Side-chain edits in a nanobody against a DUF2624 protein

The target is a DUF2624 domain-containing protein from Bacillaceae.

Target sequence: MNLYQQLVKQKLKTITPEELVAYSQDYGLPITVSQAKKILHLARTNDINVFDPQERKKWVRELAKITSPEIAKKANELFLKFVQKK

Starting nanobody, numbered sequentially along the chain: EVQLVESGGGLVQPGGSLRLSCAASGFFLAFYAMSWVRQAPGKGLEWIGRILILGDTIYNPSLESLVTISRDNSKNTLYLQMNSLRAEDTATYYCARIALGQGRLPGLAGLDVWGQGTTVTVSS

Modelled complex:
């Protein structure tokens, strides 16, 4: 696991629902605080490795149920762009 | 403690180039949009540009050809490259962190943490 992945994993453990909403607003992915709480609860209780493509597919499906298919697709695209930078 | 510290300022001749650094501590630069701002003596604040989390840059159109903003997340450091410097580029240069959710706001909006600044003097 590289430094960038370690930082993302640590941030996922500490991010608040309100911070997740703020990030989503910056990228045109409007979610509610209620949706953010569900997203973070799911991510933290299932120990999902977002860097594994098969686990990420499961995560994207769950994200679509909480928000919408459109938001989930865009979030996955933004995540891939984020992890490809160094 | 969240802190930003600029460095790299000094005296430079007209036509010269200079790279300013901004070291962040107390937070990870990778997770915030960041901005550069300057203030010439006796003048107001002038927004230079910002860099978003995904690396996209947005510049003040009047400065876009003269400056480049970059960062190195592994060093937790933001940079401002300036070229073809003129006397009117004499200013104190600040880096600033953009508050979460404020990354799309124009200009000087949304800046929640500021450095103390580094002074650039362009003179023969």

Every structure and outcome here comes from computational prediction, and none from a laboratory measurement.

Does G101I, in CDR3 of the starting design, render the binder less effective at binding the target? Yes, far less effective, by prediction. The binder's Gly101 makes a backbone hydrogen bond to target Asp26, whereas the isoleucine variant cannot be placed reliably on the target. A bulky, branched side chain may crowd the site or restrict a loop shape that glycine allows. The starting design remains the baseline, the best design so far.

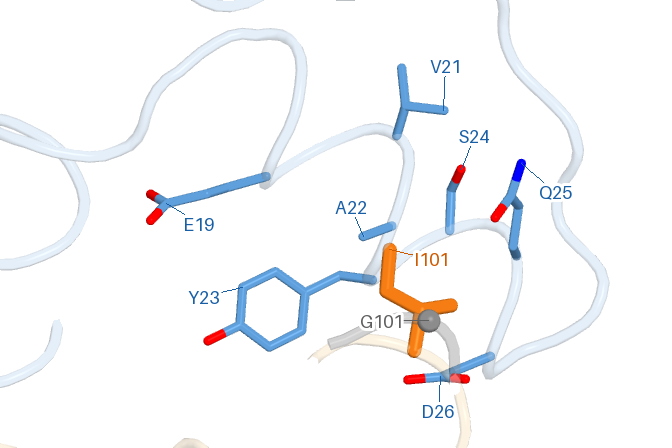
G101I laid onto the earlier design's pose, with the old side chain gray, the new one orange and target residues, including Ala22, Tyr23 and Asp26, blue. Throughout, dashed lines are the polar contacts of just the one model drawn; the text counts only contacts that most of the models share.

Does F31I, in CDR1, disrupt the binder's association with the target? Yes, predicted association suffers. The binder's Phe31 nestles among target Leu7, Val8, Lys11 and Phe82, and its backbone hydrogen-bonds to target Tyr23. The variant yields no trustworthy bound structure, but isoleucine probably cannot cover this largely nonpolar patch as a broad ring does. Phe31 stays.

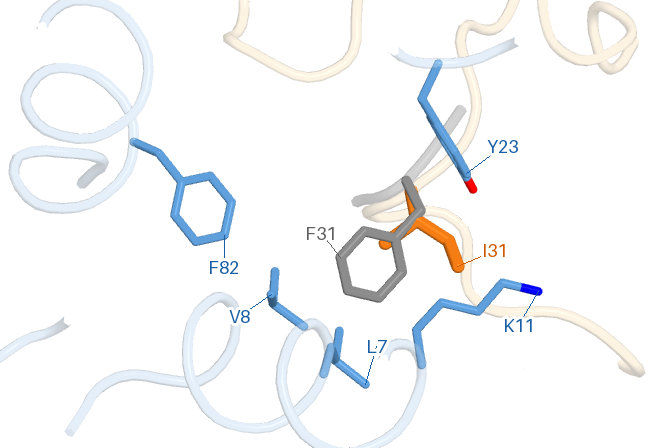
F31I beside target Leu7, Val8, Lys11, Tyr23 and Phe82.

How would L54I, in CDR2, change the binder's engagement with the target? It leaves modelled engagement about the same. The binder's Leu54 touches target Tyr27, Leu78, Lys81 and Phe82, while isoleucine keeps only Tyr27 and Lys81. The contacts it gives up appear to be dispensable, and the baseline is unchanged.

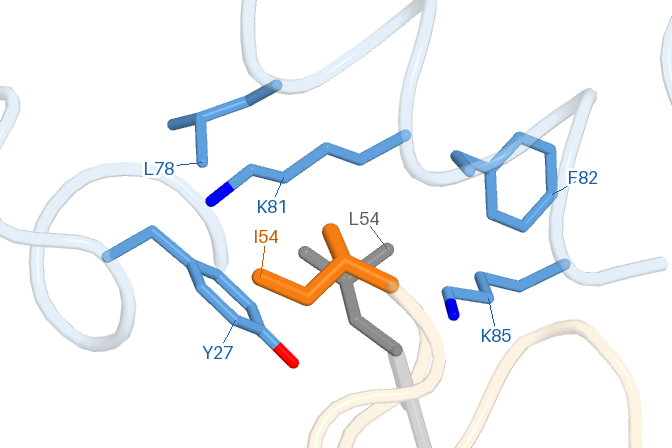
L54I with target Tyr27, Leu78, Lys81 and Phe82.

At a best estimate, does R104N, in CDR3, strengthen, weaken or preserve binding? It roughly preserves predicted binding. Like arginine, asparagine rests against target Asp26 and hydrogen-bonds to its backbone. This suggests that arginine's length and positive charge are not essential, even beside an acidic residue. The baseline keeps Arg104.

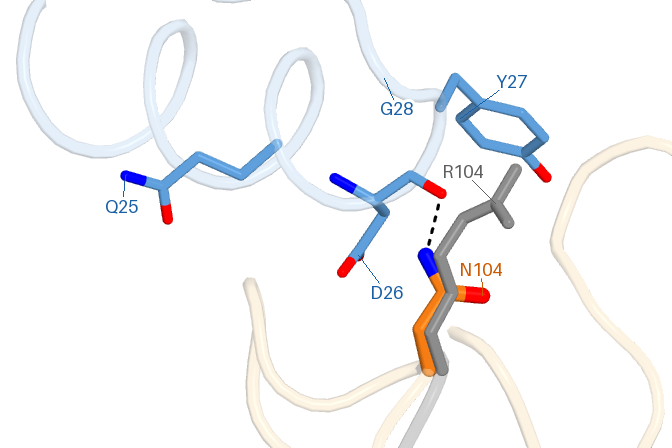
R104N alongside target Gln25, Asp26, Tyr27 and Gly28.

Does L100G, in CDR3, make the binder less effective? Yes, it is expected to bind less well. The binder's Leu100 lies against Glu19 and Tyr23 on a target helix, and without that side chain the bound arrangement becomes uncertain. Glycine plausibly both removes a nonpolar surface and loosens the loop. The edit is dropped.

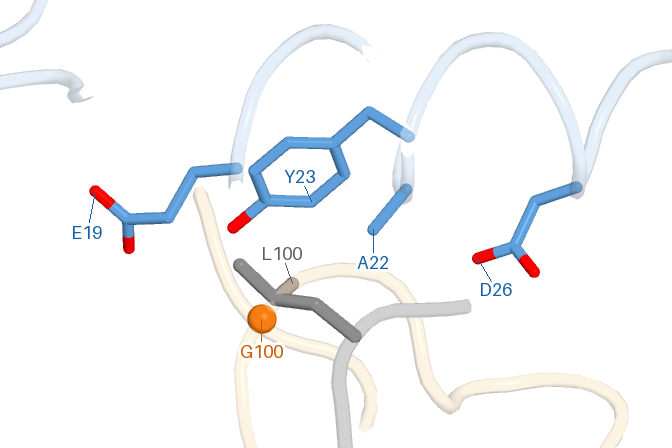
L100G near target Glu19, Ala22, Tyr23 and Asp26.

Does G103L, in CDR3, disrupt association with the target? No, it promotes association in the model. Leucine keeps glycine's backbone hydrogen bond to target Asp26 and adds side-chain contact with target Asp26 and Tyr27. Elsewhere, binder Ile53 parts from target Tyr23, binder Leu54 parts from Tyr27, and binder Arg104 loses its bond to the Asp26 backbone. The newly covered surface seems to outweigh these losses, and G103L joins the baseline.

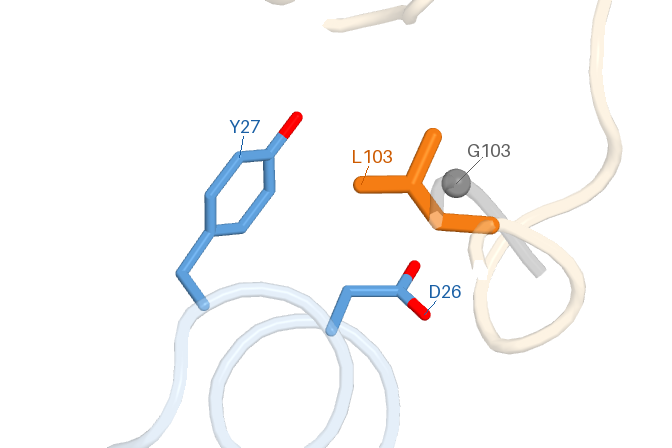
G103L with target Asp26 and Tyr27.

How would F31P change engagement with the target? It greatly weakens computed engagement. In this baseline, the binder's Phe31 meets target Leu7, Lys11 and Phe82. Proline loses all of that packing, although the backbone hydrogen bond to target Tyr23 survives. That bond alone seems unable to do this position's work, and the edit is discarded.

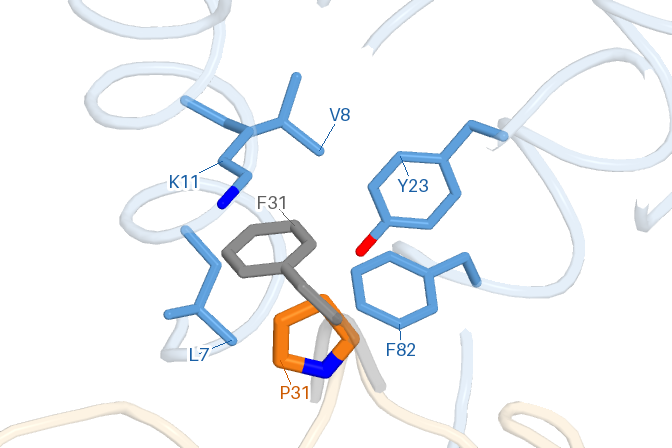
F31P among target Leu7, Lys11, Tyr23 and Phe82.

Would you expect G101R to strengthen, weaken or preserve binding? It weakens predicted binding. Arginine retains the backbone bond to target Asp26, touches target Ala22 and hydrogen-bonds to the backbone of target Glu18. However, binder Leu103 loses its backbone bond to Asp26, and binder Leu54 loses one to target Lys85. Taken with G101I, this round suggests that the loop sits best without a large side chain here, so Gly101 stays.

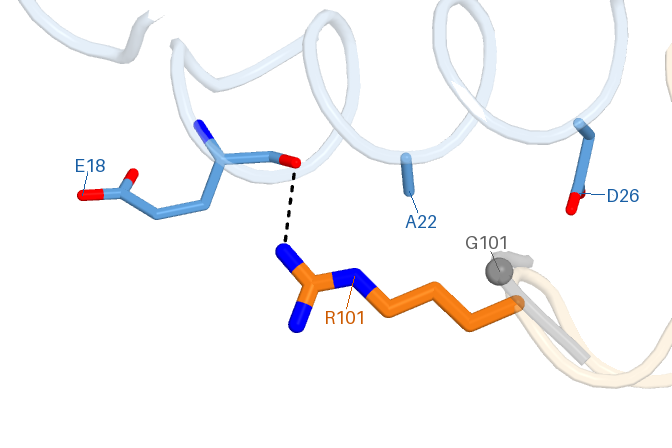
G101R beside target Glu18, Ala22 and Asp26.

Does A33M, in CDR1, render the binder less effective? Yes, according to the prediction. The binder's Ala33 only grazes target Tyr27, and methionine only grazes target Asp26. Binder Ile53 regains target Tyr23 and binder Asn73 hydrogen-bonds to target Tyr4, but binder Leu103 loses Tyr27. Target Lys85 also loses its bond to binder Leu54 and now sits near the like-charged binder Arg71. The extra bulk may shift the interface unfavorably, and Ala33 is kept.

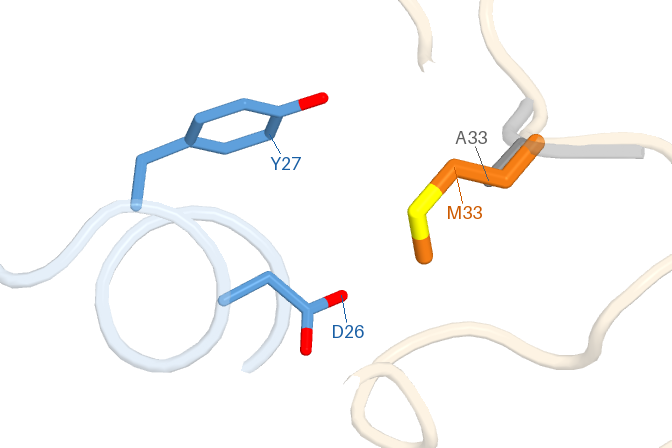
A33M with target Asp26 and Tyr27.

Does A30M, in CDR1, disrupt the binder's association with the target? No, predicted association improves greatly. The binder's Ala30 merely brushes target Leu7 and Phe82, whereas methionine settles against both and reaches target Tyr4. Its long, flexible, nonpolar side chain probably fills space that alanine leaves open. Binder Leu54 loses its backbone bond to target Lys85 here too, so that bond appears expendable. A30M joins G103L in the baseline.

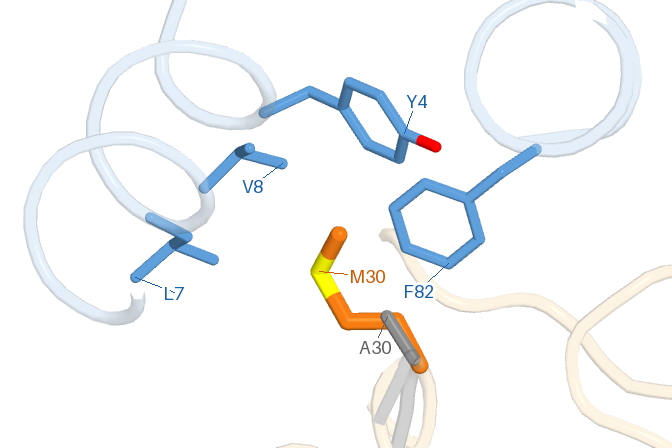
A30M near target Tyr4, Leu7, Val8 and Phe82.

How would M30Q change the binder's engagement? It weakens engagement in the model. Glutamine still reaches target Tyr4 but gives up methionine's contacts with target Leu7 and Phe82. The two side chains are similar in length, so the likely cause is that a polar amide suits this greasy surface poorly. Met30 remains.

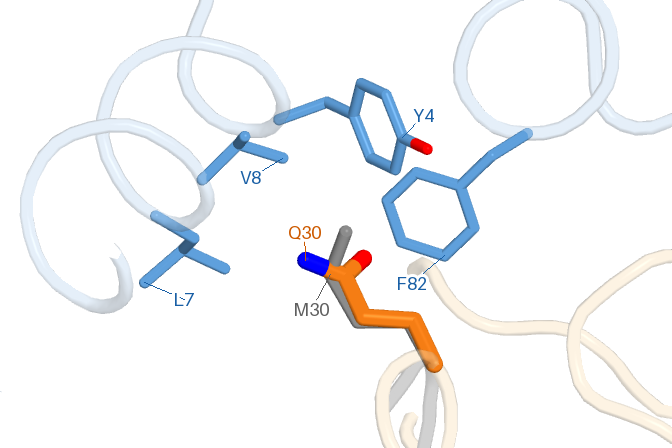
M30Q near target Tyr4, Leu7, Val8 and Phe82.

By your best estimate, does F28Y, in CDR1, strengthen, weaken or preserve binding? It more or less preserves computed binding. Either ring leans against target Leu7, and tyrosine's hydroxyl picks up no new partner on the target. With no clear gain, the baseline keeps Phe28.

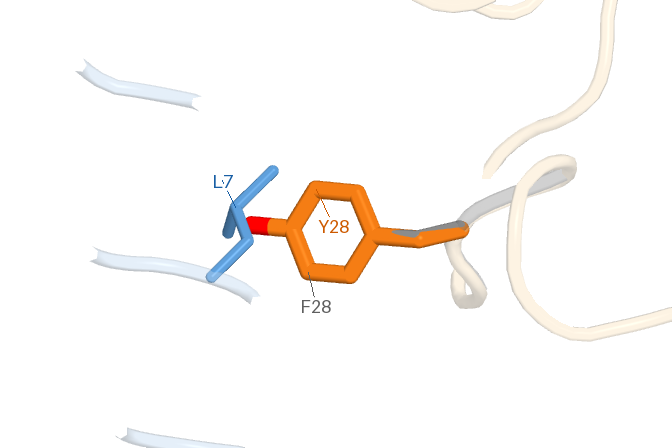
F28Y beside target Leu7.

Does F31L leave the binder less effective at binding the target? Yes, it is predicted to be far less effective. The binder's Phe31 here spans target Leu7, Val8, Lys11 and Phe82, while leucine holds only Lys11 and the backbone bond to target Tyr23. New hydrogen bonds from binder Leu54 to target Lys85 and from binder Asn73 to target Tyr4 do not compensate. Nonpolar character seems insufficient without the ring's size and shape, so Phe31 stays.

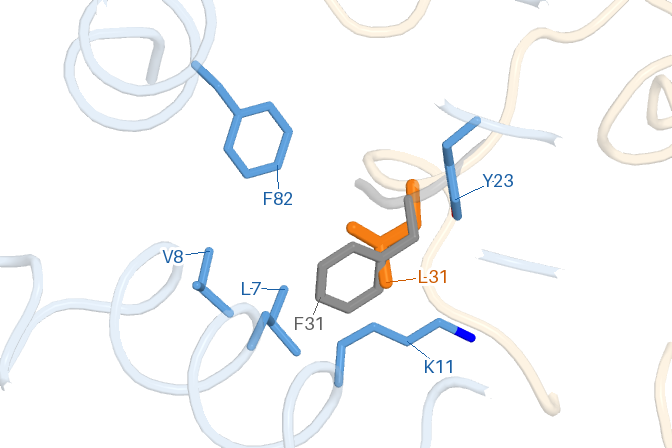
F31L among target Leu7, Val8, Lys11, Tyr23 and Phe82.

Does L103G disrupt association with the target? Yes, modelled association weakens. Returning to glycine keeps the backbone bond to target Asp26 but removes the side-chain contact with target Asp26 and Tyr27. Binder Leu54 regains Tyr27, apparently without making up the difference. This round shows that Leu103 still helps with Met30 present, and the baseline retains it.

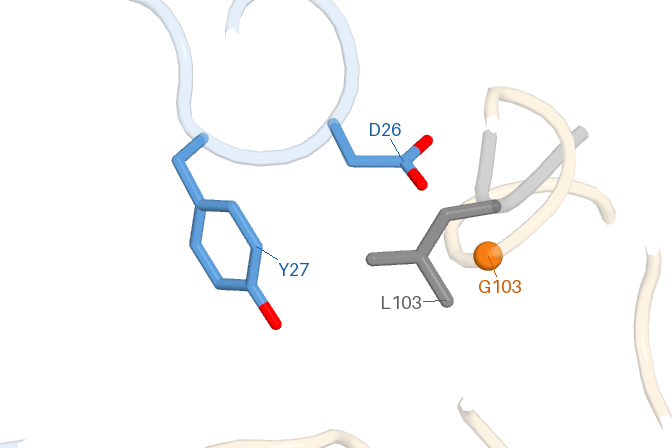
L103G with target Asp26 and Tyr27.

How would F28L alter engagement with the target? It leaves predicted engagement essentially unchanged. Leucine takes over the ring's contact with target Leu7. Binder Phe31 loses touch with Leu7 and binder Ile53 loses its backbone bond to target Tyr27, and the contacts do not explain why this costs so little. Position 28 seems not to need a ring, though the baseline stays as it is.

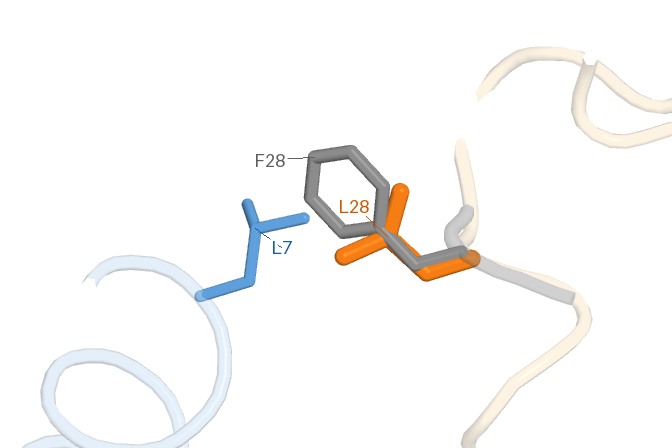
F28L beside target Leu7.

Is L52D, in CDR2, likely to strengthen, weaken or preserve binding? It strengthens binding, by this computed estimate. Aspartate lies against target Tyr27 as leucine does, so the visible changes are elsewhere. Binder Asp56 gains a salt bridge with target Lys81 and binder Leu54 regains Tyr27, while binder Phe31 loses target Val8. The benefit may be indirect, through a small repositioning of CDR2. L52D enters the baseline.

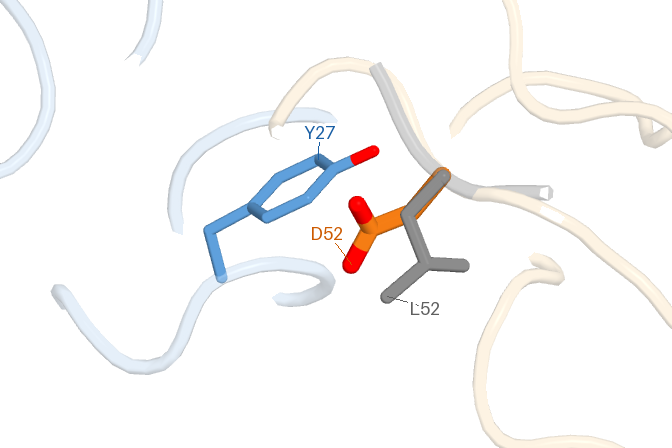
L52D next to target Tyr27.

Does R104N, made on this baseline, render the binder less effective? No, it is modelled as about equally effective. The binder's Arg104 now hydrogen-bonds to the backbones of target Gln25 and Asp26, and the shorter asparagine reaches only Asp26. As in the earlier round, a neutral hydrogen-bond donor appears sufficient. The edit is not carried forward.

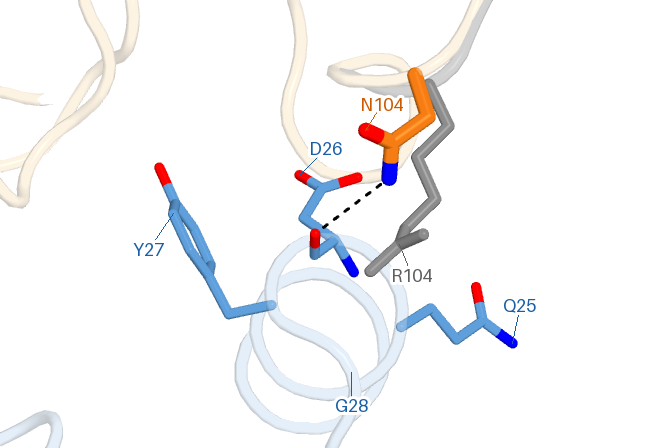
R104N alongside target Gln25, Asp26, Tyr27 and Gly28.

Does F31K disrupt the binder's association with the target? Yes, predicted association is severely disrupted. Lysine keeps the contact with target Lys11 and the backbone bond to target Tyr23, but loses target Leu7 and Phe82. A positive charge beside Lys11 may add to the cost, although uncharged leucine also fares far worse than phenylalanine, which points to the missing ring. The baseline keeps Phe31.

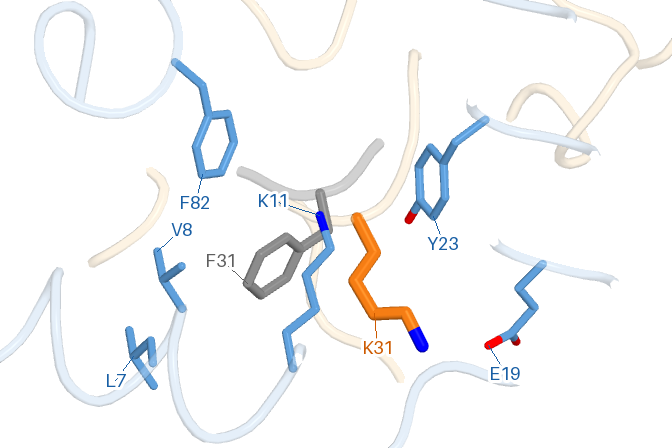
F31K among target Leu7, Lys11, Glu19, Tyr23 and Phe82.

The best design overall carries A30M, L52D and G103L. It ranks far above the starting design, and its interface is predicted with confidence.

Final sequence: EVQLVESGGGLVQPGGSLRLSCAASGFFLMFYAMSWVRQAPGKGLEWIGRIDILGDTIYNPSLESLVTISRDNSKNTLYLQMNSLRAEDTATYYCARIALGQLRLPGLAGLDVWGQGTTVTVSS

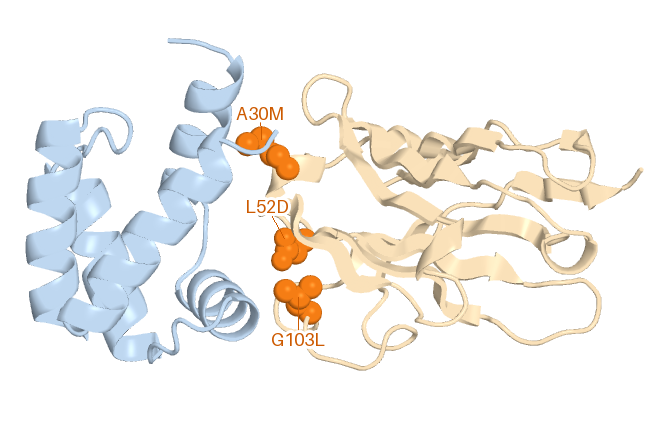
The whole final complex, with the target pale blue, the binder pale orange and the side chains that differ from the start as orange spheres.

The predictions favor a binder whose CDR1 covers the helical patch formed by target Tyr4, Leu7, Lys11 and Phe82. Binder position 31 calls for phenylalanine, which outperforms isoleucine, leucine, proline and lysine. Position 30 does best with a long nonpolar side chain, methionine beating both alanine and glutamine. Position 28 is more forgiving, accepting phenylalanine, tyrosine or leucine.

In CDR3, they favor backbone hydrogen bonds from binder residues 101 to 103 to target Asp26, flanked by leucines at 100 and 103 that cover target Tyr23 and Tyr27 respectively. Position 101 is best left as glycine, while 104 can be arginine or asparagine. In CDR2, aspartate is preferred to leucine at 52, and either leucine or isoleucine serves at 54. Binder Ile53 against target Tyr23, Tyr27 and Phe82, and binder Asp56 paired with target Lys81, also belong to the modelled interface, though neither is tested by an edit.

The predictions argue against removing the ring at binder position 31, putting a polar amide at 30, stripping the side chains from 100 or 103, and adding bulk at 33 or 101. A larger side chain seems to pay where it reaches nonpolar target surface and leaves the CDR3 backbone's hold on target Asp26 intact.